The starting design was an 88-residue minibinder against the hydrogenase maturation factor HypA from Desulfomonile tiedjei.

Target sequence: MHEMAIVQSIMEILEQQATLHNAKKIVRVSLEFGALTGVMPASIEFGFEVLSKGGIAEGAALDIHIIPIKLYCFDCKKEVTLEDYQPMCPVCSSTSVHIIQGRDEMRIASLEIEDGSS

Starting binder: NPLPGYDLISGRTREENIERAYAVVEELRGYVENGIISLDEAAQILVDTADEEGIPSSAIWEVYKEVEDDPTMQEIAKRALIKISRQQ

Co-folded model of the target and the binder:
Amino acid sequence: MHEMAIVQSIMEILEQQATLHNAKKIVRVSLEFGALTGVMPASIEFGFEVLSKGGIAEGAALDIHIIPIKLYCFDCKKEVTLEDYQPMCPVCSSTSVHIIQGRDEMRIASLEIEDGSS
Amino acid sequence: NPLPGYDLISGRTREENIERAYAVVEELRGYVENGIISLDEAAQILVDTADEEGIPSSAIWEVYKEVEDDPTMQEIAKRALIKISRQQ
């Protein structure tokens, strides 16, 4: 469901990018998802295999990176990597904090294509 | 032959999102410095605009780091980032 919709959006973007760059084939797709999105890599891998069949990305290598949670504390002026979300600095308990990565990333980090040269 | 990355939510590149976030913060600075809105109001408008336009909080974070020399812009971005973290 959720992951299948994400993969469908990815496939649409891949088709658009392939057309824009006159790609004959996409050979590698690298994806990034924030840890707090809850995206399951295995579900993305399955959906990609299903939805890429017969298309320009069929058989492409798929790299999925889950971006770990990092918190910045405006009081400590430090970044702290977290295993689980918490709304406060683990060092000083300040609530003047921001999750600087791992919250909501959903992106295609890179593509590798085979083109016909120009 | 790598292609530029795409943010699936906004449909923009990382640099485009940063440029858009910067433009919003810069406009809000003008309203704050002219006494039209407060810093807290500006921060809330930034949060609301980012949500409406799909601007990721990571873009606002990059603006915060980029504008170290502009205390008004930096404070707007900082307050928005804290508001975003407290809402979730």

All structures here were modelled, and every effect on binding is a prediction rather than a measurement.

The binder met the target in two regions. Its N-terminal loop laid Leu3, Tyr6 and Leu8 between a target helix (Ile10, Ile13, Gln17) and a target strand, making backbone hydrogen bonds to that strand at Met106, Ile108 and Leu111. On the binder's third and fourth helices, Trp61, Tyr64, Lys78, Leu81 and Ile82 gathered around target Phe74, while binder Ser85 and Arg86 hydrogen-bonded to the target between Thr95 and Ile99.

## Round 1: Lys78Trp

The predicted consequence of Lys78Trp was a loss in binding. The lysine, on the fourth helix, had rested against target Phe74. The variant could not be placed reliably, so its contacts offered no explanation, and the starting design remained the incumbent.

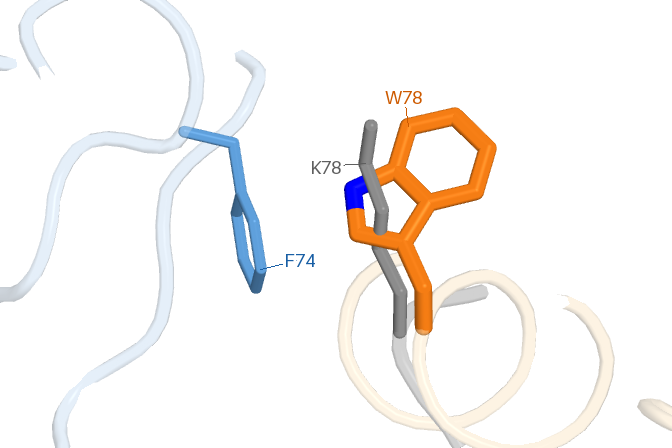
Lys78Trp beside target Phe74, with the old side chain in gray, the new one in orange and the target in blue. The close-ups each come from a single predicted structure, whose polar contacts are dashed; the text counts only contacts that most of the models share.

## Round 2: Leu3Phe

With Leu3Phe in place, predicted binding rose. Leucine had touched target Gln17, His21 and Leu111. Phenylalanine gave up His21 and the backbone hydrogen bond to Leu111, but lay against Gln17 and the strand from Ile108 through Leu111. The broad ring probably covered this surface better. Binder Ile84 and Gln88 also gained contacts, and the substitution was kept.

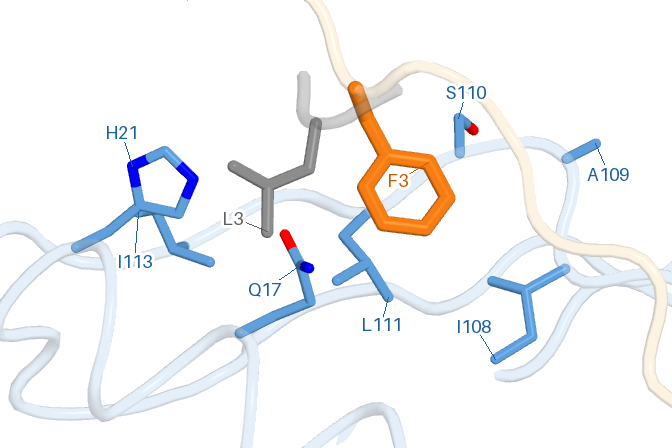
Leu3Phe with target Gln17, His21 and Ile108 through Leu111.

## Round 3: Leu8Ile

When Leu8Ile was introduced into the incumbent, computed binding improved. This loop residue retained target Ile10, Met106, Arg107 and Ile108, including the backbone bond to Met106, and added Ile6, Ser9 and Phe33. Branching nearer the backbone may have fitted this largely nonpolar pocket more snugly. The variant became the incumbent.

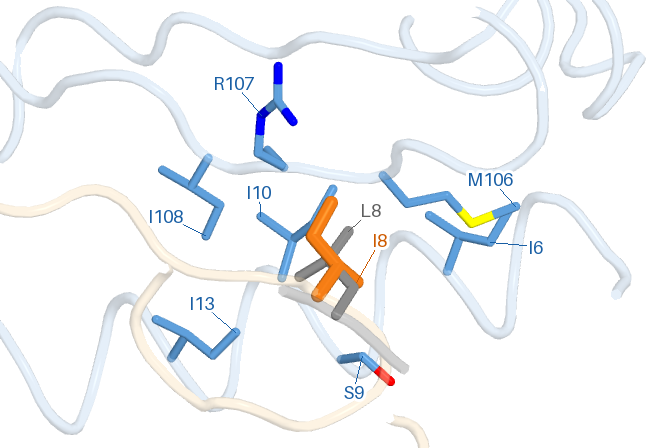
Leu8Ile among target Ile6, Ser9, Ile10, Met106 and Ile108.

## Round 4: Ile8Met

Modelling of Ile8Met indicated impaired binding. Methionine held the backbone bond and much of the pocket but lost target Ile6 and Ser9. A flexible, unbranched chain seemed less able to fill the helix side of the site, and isoleucine stayed.

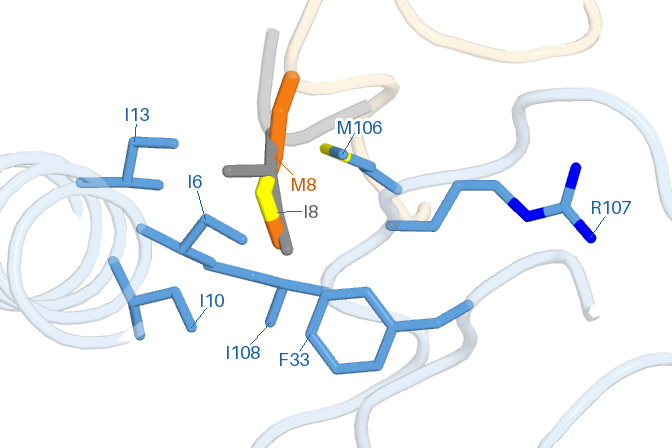
Ile8Met among target Ile6, Ile10, Phe33 and Met106.

## Round 5: Ile9Val

Ile9Val made for an essentially unchanged binder in the prediction. The loop isoleucine had contacted target Met1 and Met106, whereas the shorter valine only grazed Met106. That packing apparently contributed little. The incumbent stood.

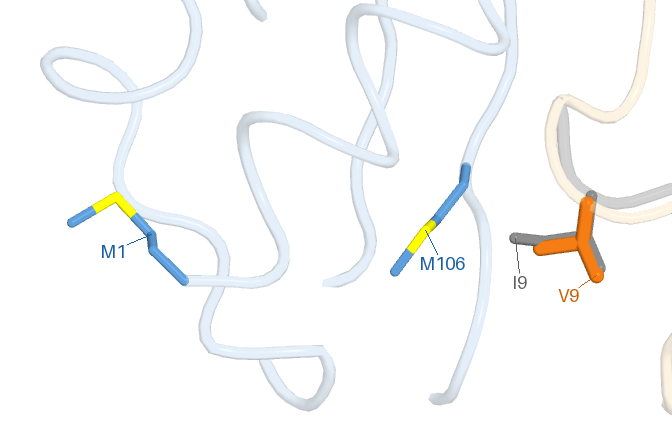
Ile9Val near target Met1 and Met106.

## Round 6: Gln88Trp

Gln88Trp made no real difference to predicted complex formation. At the binder's C-terminus, tryptophan kept glutamine's contacts with target Leu36 and Tyr85 but lost Ile99 and a hydrogen bond to Arg103. Binder Trp61 also left target His98. The ring may have offset these losses, or they may have mattered little; it was not adopted.

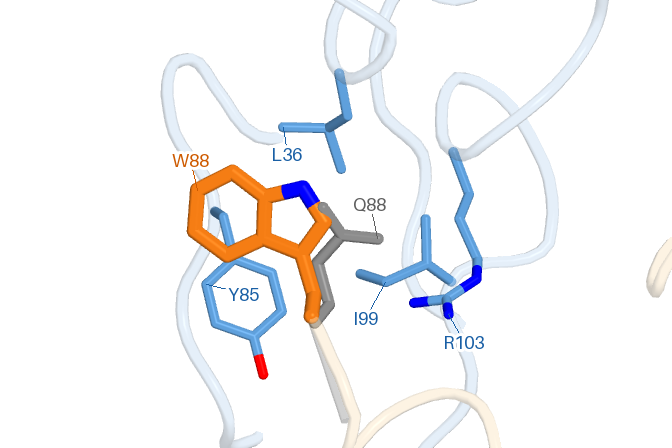
Gln88Trp with target Leu36, Tyr85, Ile99 and Arg103.

## Round 7: Phe3Pro

With Phe3Pro, modelled binding fell. Proline touched only target Leu111, giving up Gln17 and Ile108 through Ser110. Its small ring probably could not span the surface that phenylalanine had covered, and the substitution was dropped.

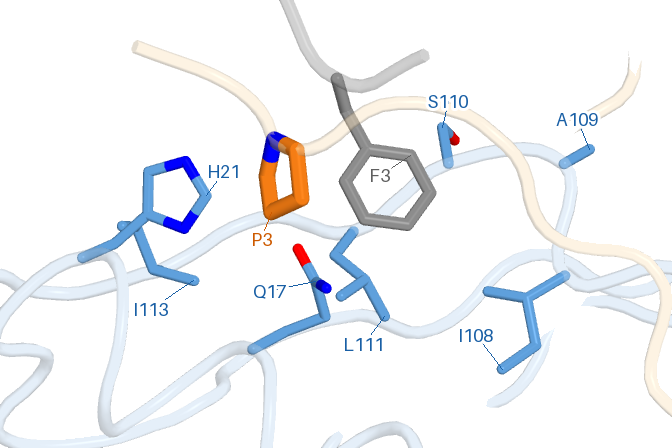
Phe3Pro beside target Gln17 and Ile108 through Leu111.

## Round 8: Phe3Glu

Introducing Phe3Glu weakened predicted binding. Of the ring's partners, glutamate retained only target Ser110, suggesting that a carboxylate was a poor replacement for aromatic packing. New contacts from binder Asn1 to target Glu112 and Ile113, and from binder Pro2 to target His21, did not compensate. Phenylalanine stayed.

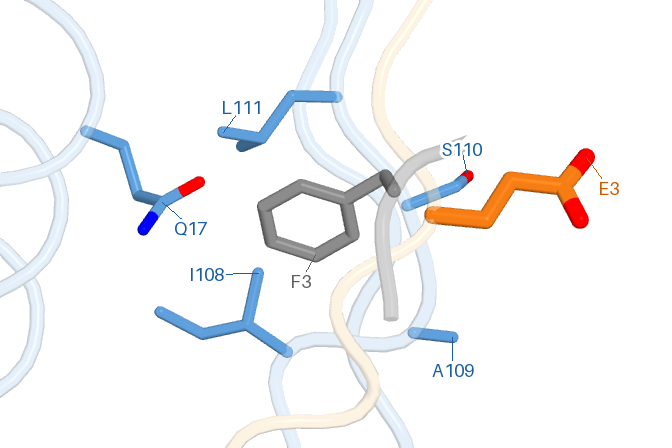
Phe3Glu with target Gln17, Ile108, Ser110 and Leu111.

## Round 9: Gly54Lys

For Gly54Lys, the computed result was improved binding. Neither residue made a lasting target contact from this loop. Elsewhere, binder Trp61 lost target His98, and binder Gln88 lost target Leu36 and Ile99. The contacts did not explain the gain, but the lysine was carried forward.

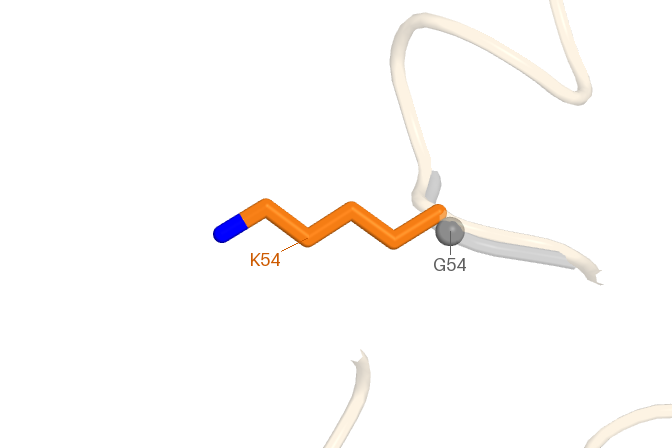
Gly54Lys, with no target residue near enough to be drawn.

## Round 10: Phe3Trp

Against the target, Phe3Trp was predicted to make a worse binder. Tryptophan met the same target residues as phenylalanine, so its extra bulk reached no new partner. Binder Gln88 regained contacts, while binder Arg86 lost its hydrogen bond to the backbone of target Thr95. The larger ring may have fitted less well, though the cause was unclear. The incumbent was retained.

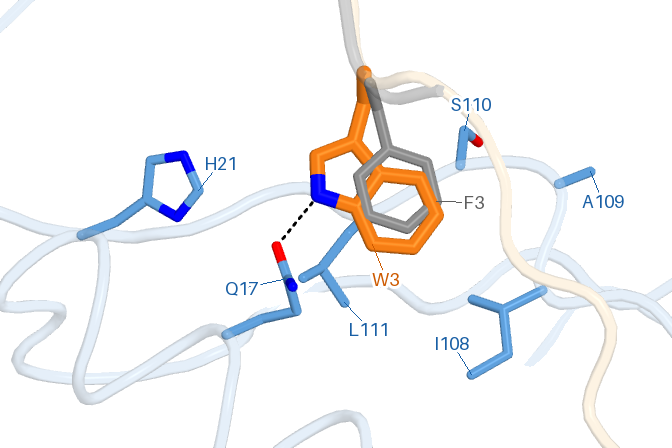
Phe3Trp against target Gln17, His21 and Ile108 through Leu111.

## Round 11: Gly5Trp

Gly5Trp brought a predicted loss in binding. Glycine had only brushed target Ile108 and Ala109; tryptophan leaned on Arg107 and Ala109. Binder Gln88 gained contacts, but binder Ile8 lost target Phe33. The loop may have needed glycine's small size or flexibility to seat properly, and glycine was kept.

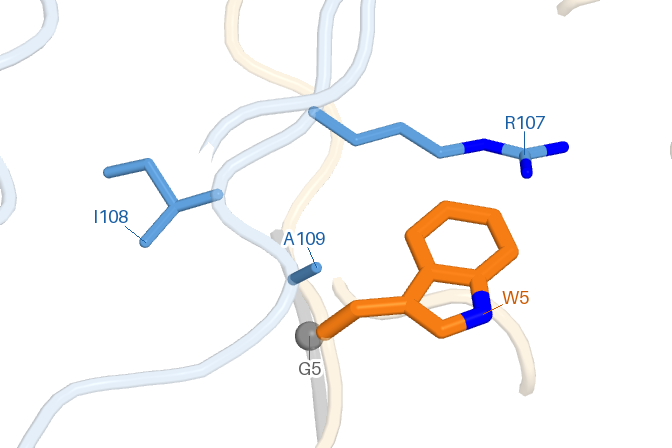
Gly5Trp alongside target Arg107, Ile108 and Ala109.

## Round 12: Trp61Tyr

With Trp61Tyr in place, predicted binding fell sharply. From the third helix, tryptophan had bridged target Tyr72, Phe74 and Ile100. The smaller tyrosine no longer reached Phe74, which suggested that the full indole was needed to complete this hydrophobic cluster. A new contact between binder Ile84 and target His98 did not rescue the variant, and it was discarded.

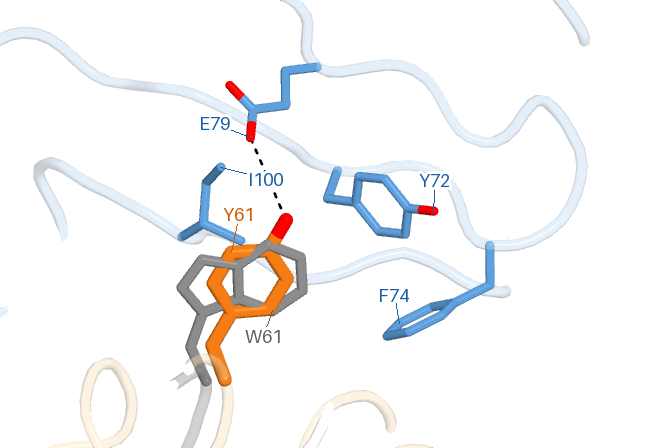
Trp61Tyr among target Tyr72, Phe74 and Ile100.

## Round 13: Gln88Glu

Putting Gln88Glu into the incumbent left computed binding essentially unchanged. Glutamine had rested on target Tyr85, which glutamate scarcely reached, and binder Ile84 picked up target His98. The terminal contact seemed dispensable, and the substitution was not kept.

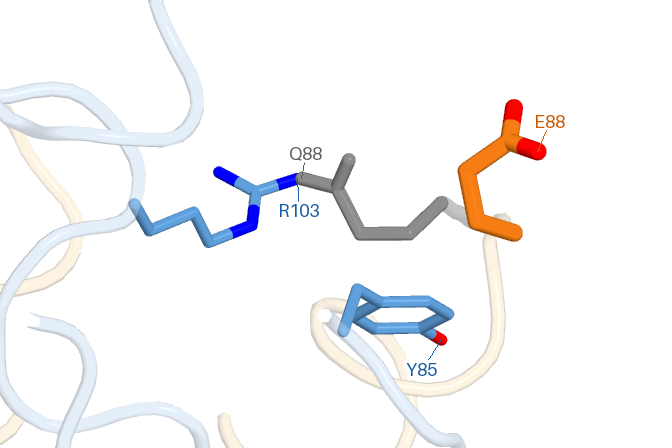
Gln88Glu near target Tyr85 and Arg103.

## Round 14: Leu39Tyr

Modelling of Leu39Tyr returned about the same binding. This second-helix position had no persistent target contact with either side chain, consistent with the neutral result. Leucine remained.

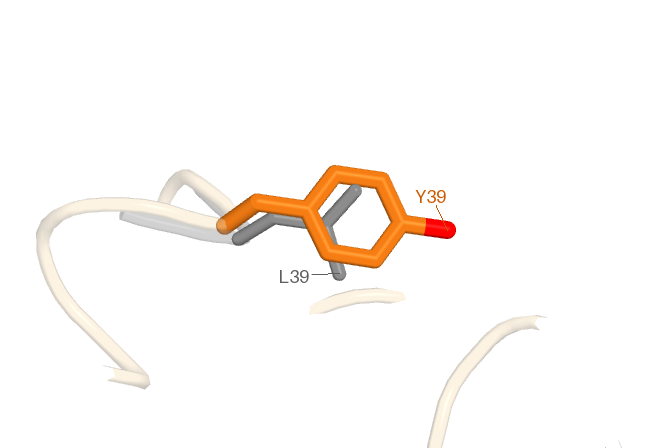
Leu39Tyr, with no target residue close enough to show.

## Round 15: Gln88Arg

Gln88Arg made for a binder of similar predicted strength. Arginine lay against target Tyr85 as glutamine had, while binder Leu81 lost target Phe74. Aromatic, acidic and basic replacements had all been neutral, implying that the target asked little of this position. The incumbent stood.

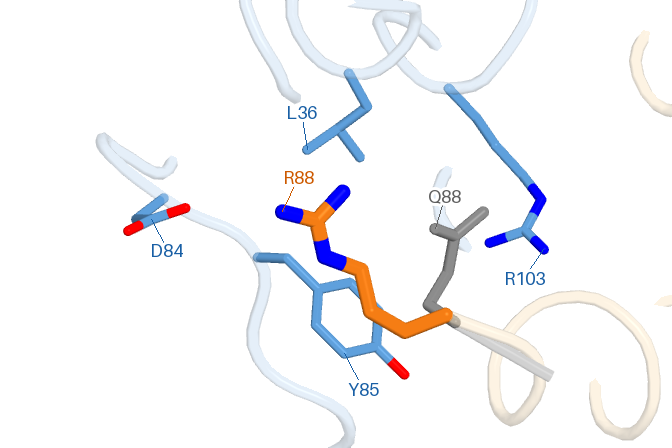
Gln88Arg with target Leu36, Asp84, Tyr85 and Arg103.

## Round 16: Leu81Glu

The computed effect of Leu81Glu on complex formation was a loss. On the fourth helix, leucine had contacted target Phe74 and His98. Glutamate still touched and hydrogen-bonded to His98 but left Phe74, and binder Ser85 lost its own bond to target His98. Despite added packing elsewhere, a charge probably suited the edge of this nonpolar cluster poorly. Leucine stayed.

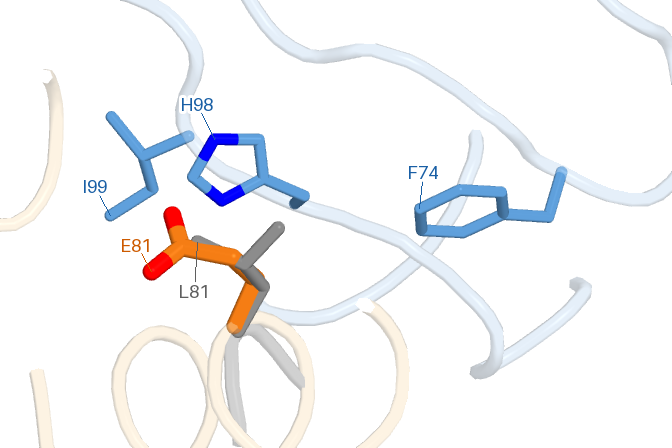
Leu81Glu beside target Phe74, His98 and Ile99.

## Round 17: Tyr6Arg and Ile84Leu

With Tyr6Arg and Ile84Leu together, predicted binding fell. In the loop, arginine kept target Ile13 and the backbone bond to Ile108 but lost tyrosine's packing and hydrogen bond with Gln17. On the fourth helix, leucine still touched target Arg103, without isoleucine's backbone hydrogen bond to it.

Binder Leu81 also left target Phe74, and both it and binder Ser85 lost hydrogen bonds to target His98, although other contacts formed. Neither substitution could be blamed alone, and neither was kept.

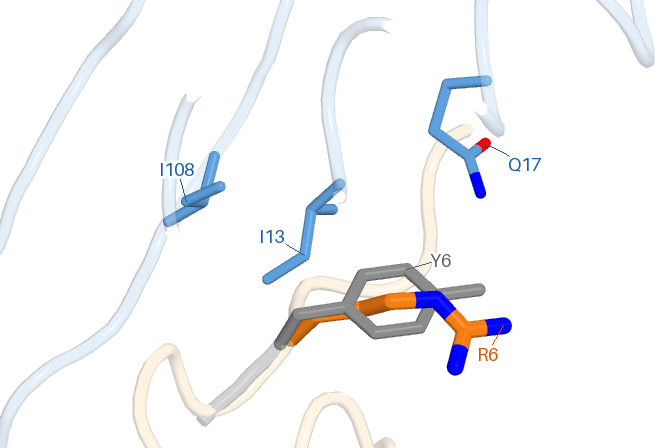
Tyr6Arg with target Ile13, Gln17 and Ile108.

## Round 18: Ile8Leu and Ser85Asp

When Ile8Leu and Ser85Asp were introduced together, modelled binding improved. On the fourth helix, aspartate preserved serine's hydrogen bonds to target His98 and the Ile99 backbone, lost the bond to target Tyr85, and formed a salt bridge with target Arg103. The restored leucine kept target Ile10, Met106 and Ile108 but shed Ile6, Phe33 and Arg107. Binder Tyr6, Ile9 and Ile84 lost some packing too.

Since isoleucine had beaten leucine in round 3, the salt bridge was a plausible contributor, but Ser85Asp was never tested alone. Both substitutions were carried forward.

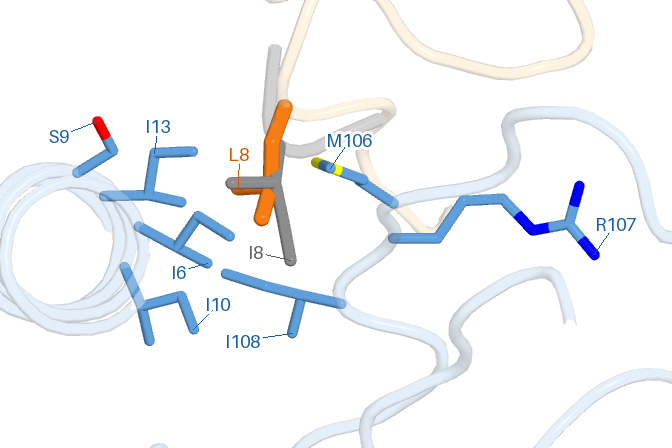
Ile8Leu among target Ile6, Ile10, Met106, Arg107 and Ile108.

## The final design

The round 18 design was the best overall, with far better predicted binding than the start. It carried Leu3Phe, Gly54Lys and Ser85Asp, position 8 having returned to leucine, and its interface was modelled with confidence.

Final binder: NPFPGYDLISGRTREENIERAYAVVEELRGYVENGIISLDEAAQILVDTADEEKIPSSAIWEVYKEVEDDPTMQEIAKRALIKIDRQQ

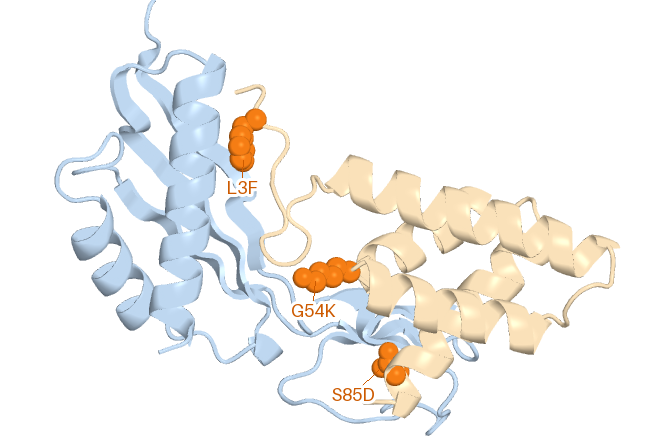
The final complex, with the target in pale blue, the binder in pale orange and the side chains that differ from the start as orange spheres.

## What the predictions favored

Along the target's Met106 to Leu111 strand, the predictions favored a binder loop that combined backbone hydrogen bonds with well-fitted nonpolar side chains. Binder position 3 did best with phenylalanine, ahead of leucine, proline, glutamate and tryptophan. Position 8 suited a branched aliphatic residue: isoleucine won the single substitutions, although the best design carried leucine. Glycine was preferred to tryptophan at position 5. Binder Tyr6 hydrogen-bonded to target Gln17, but its value was tested only in a pair.

Around target Phe74, the predictions favored tryptophan at binder position 61 and leucine at 81, with lysine preferred to tryptophan at 78. Aspartate at binder position 85 complemented target His98 and Arg103 as part of a favorable pair, and lysine at 54 helped for no evident structural reason. Substitutions at binder positions 9, 39 and 88 made little difference. The changes to avoid, by these predictions, were shrinking Trp61 to tyrosine, placing a carboxylate at 3 or 81, and adding tryptophan's bulk at 3, 5 or 78.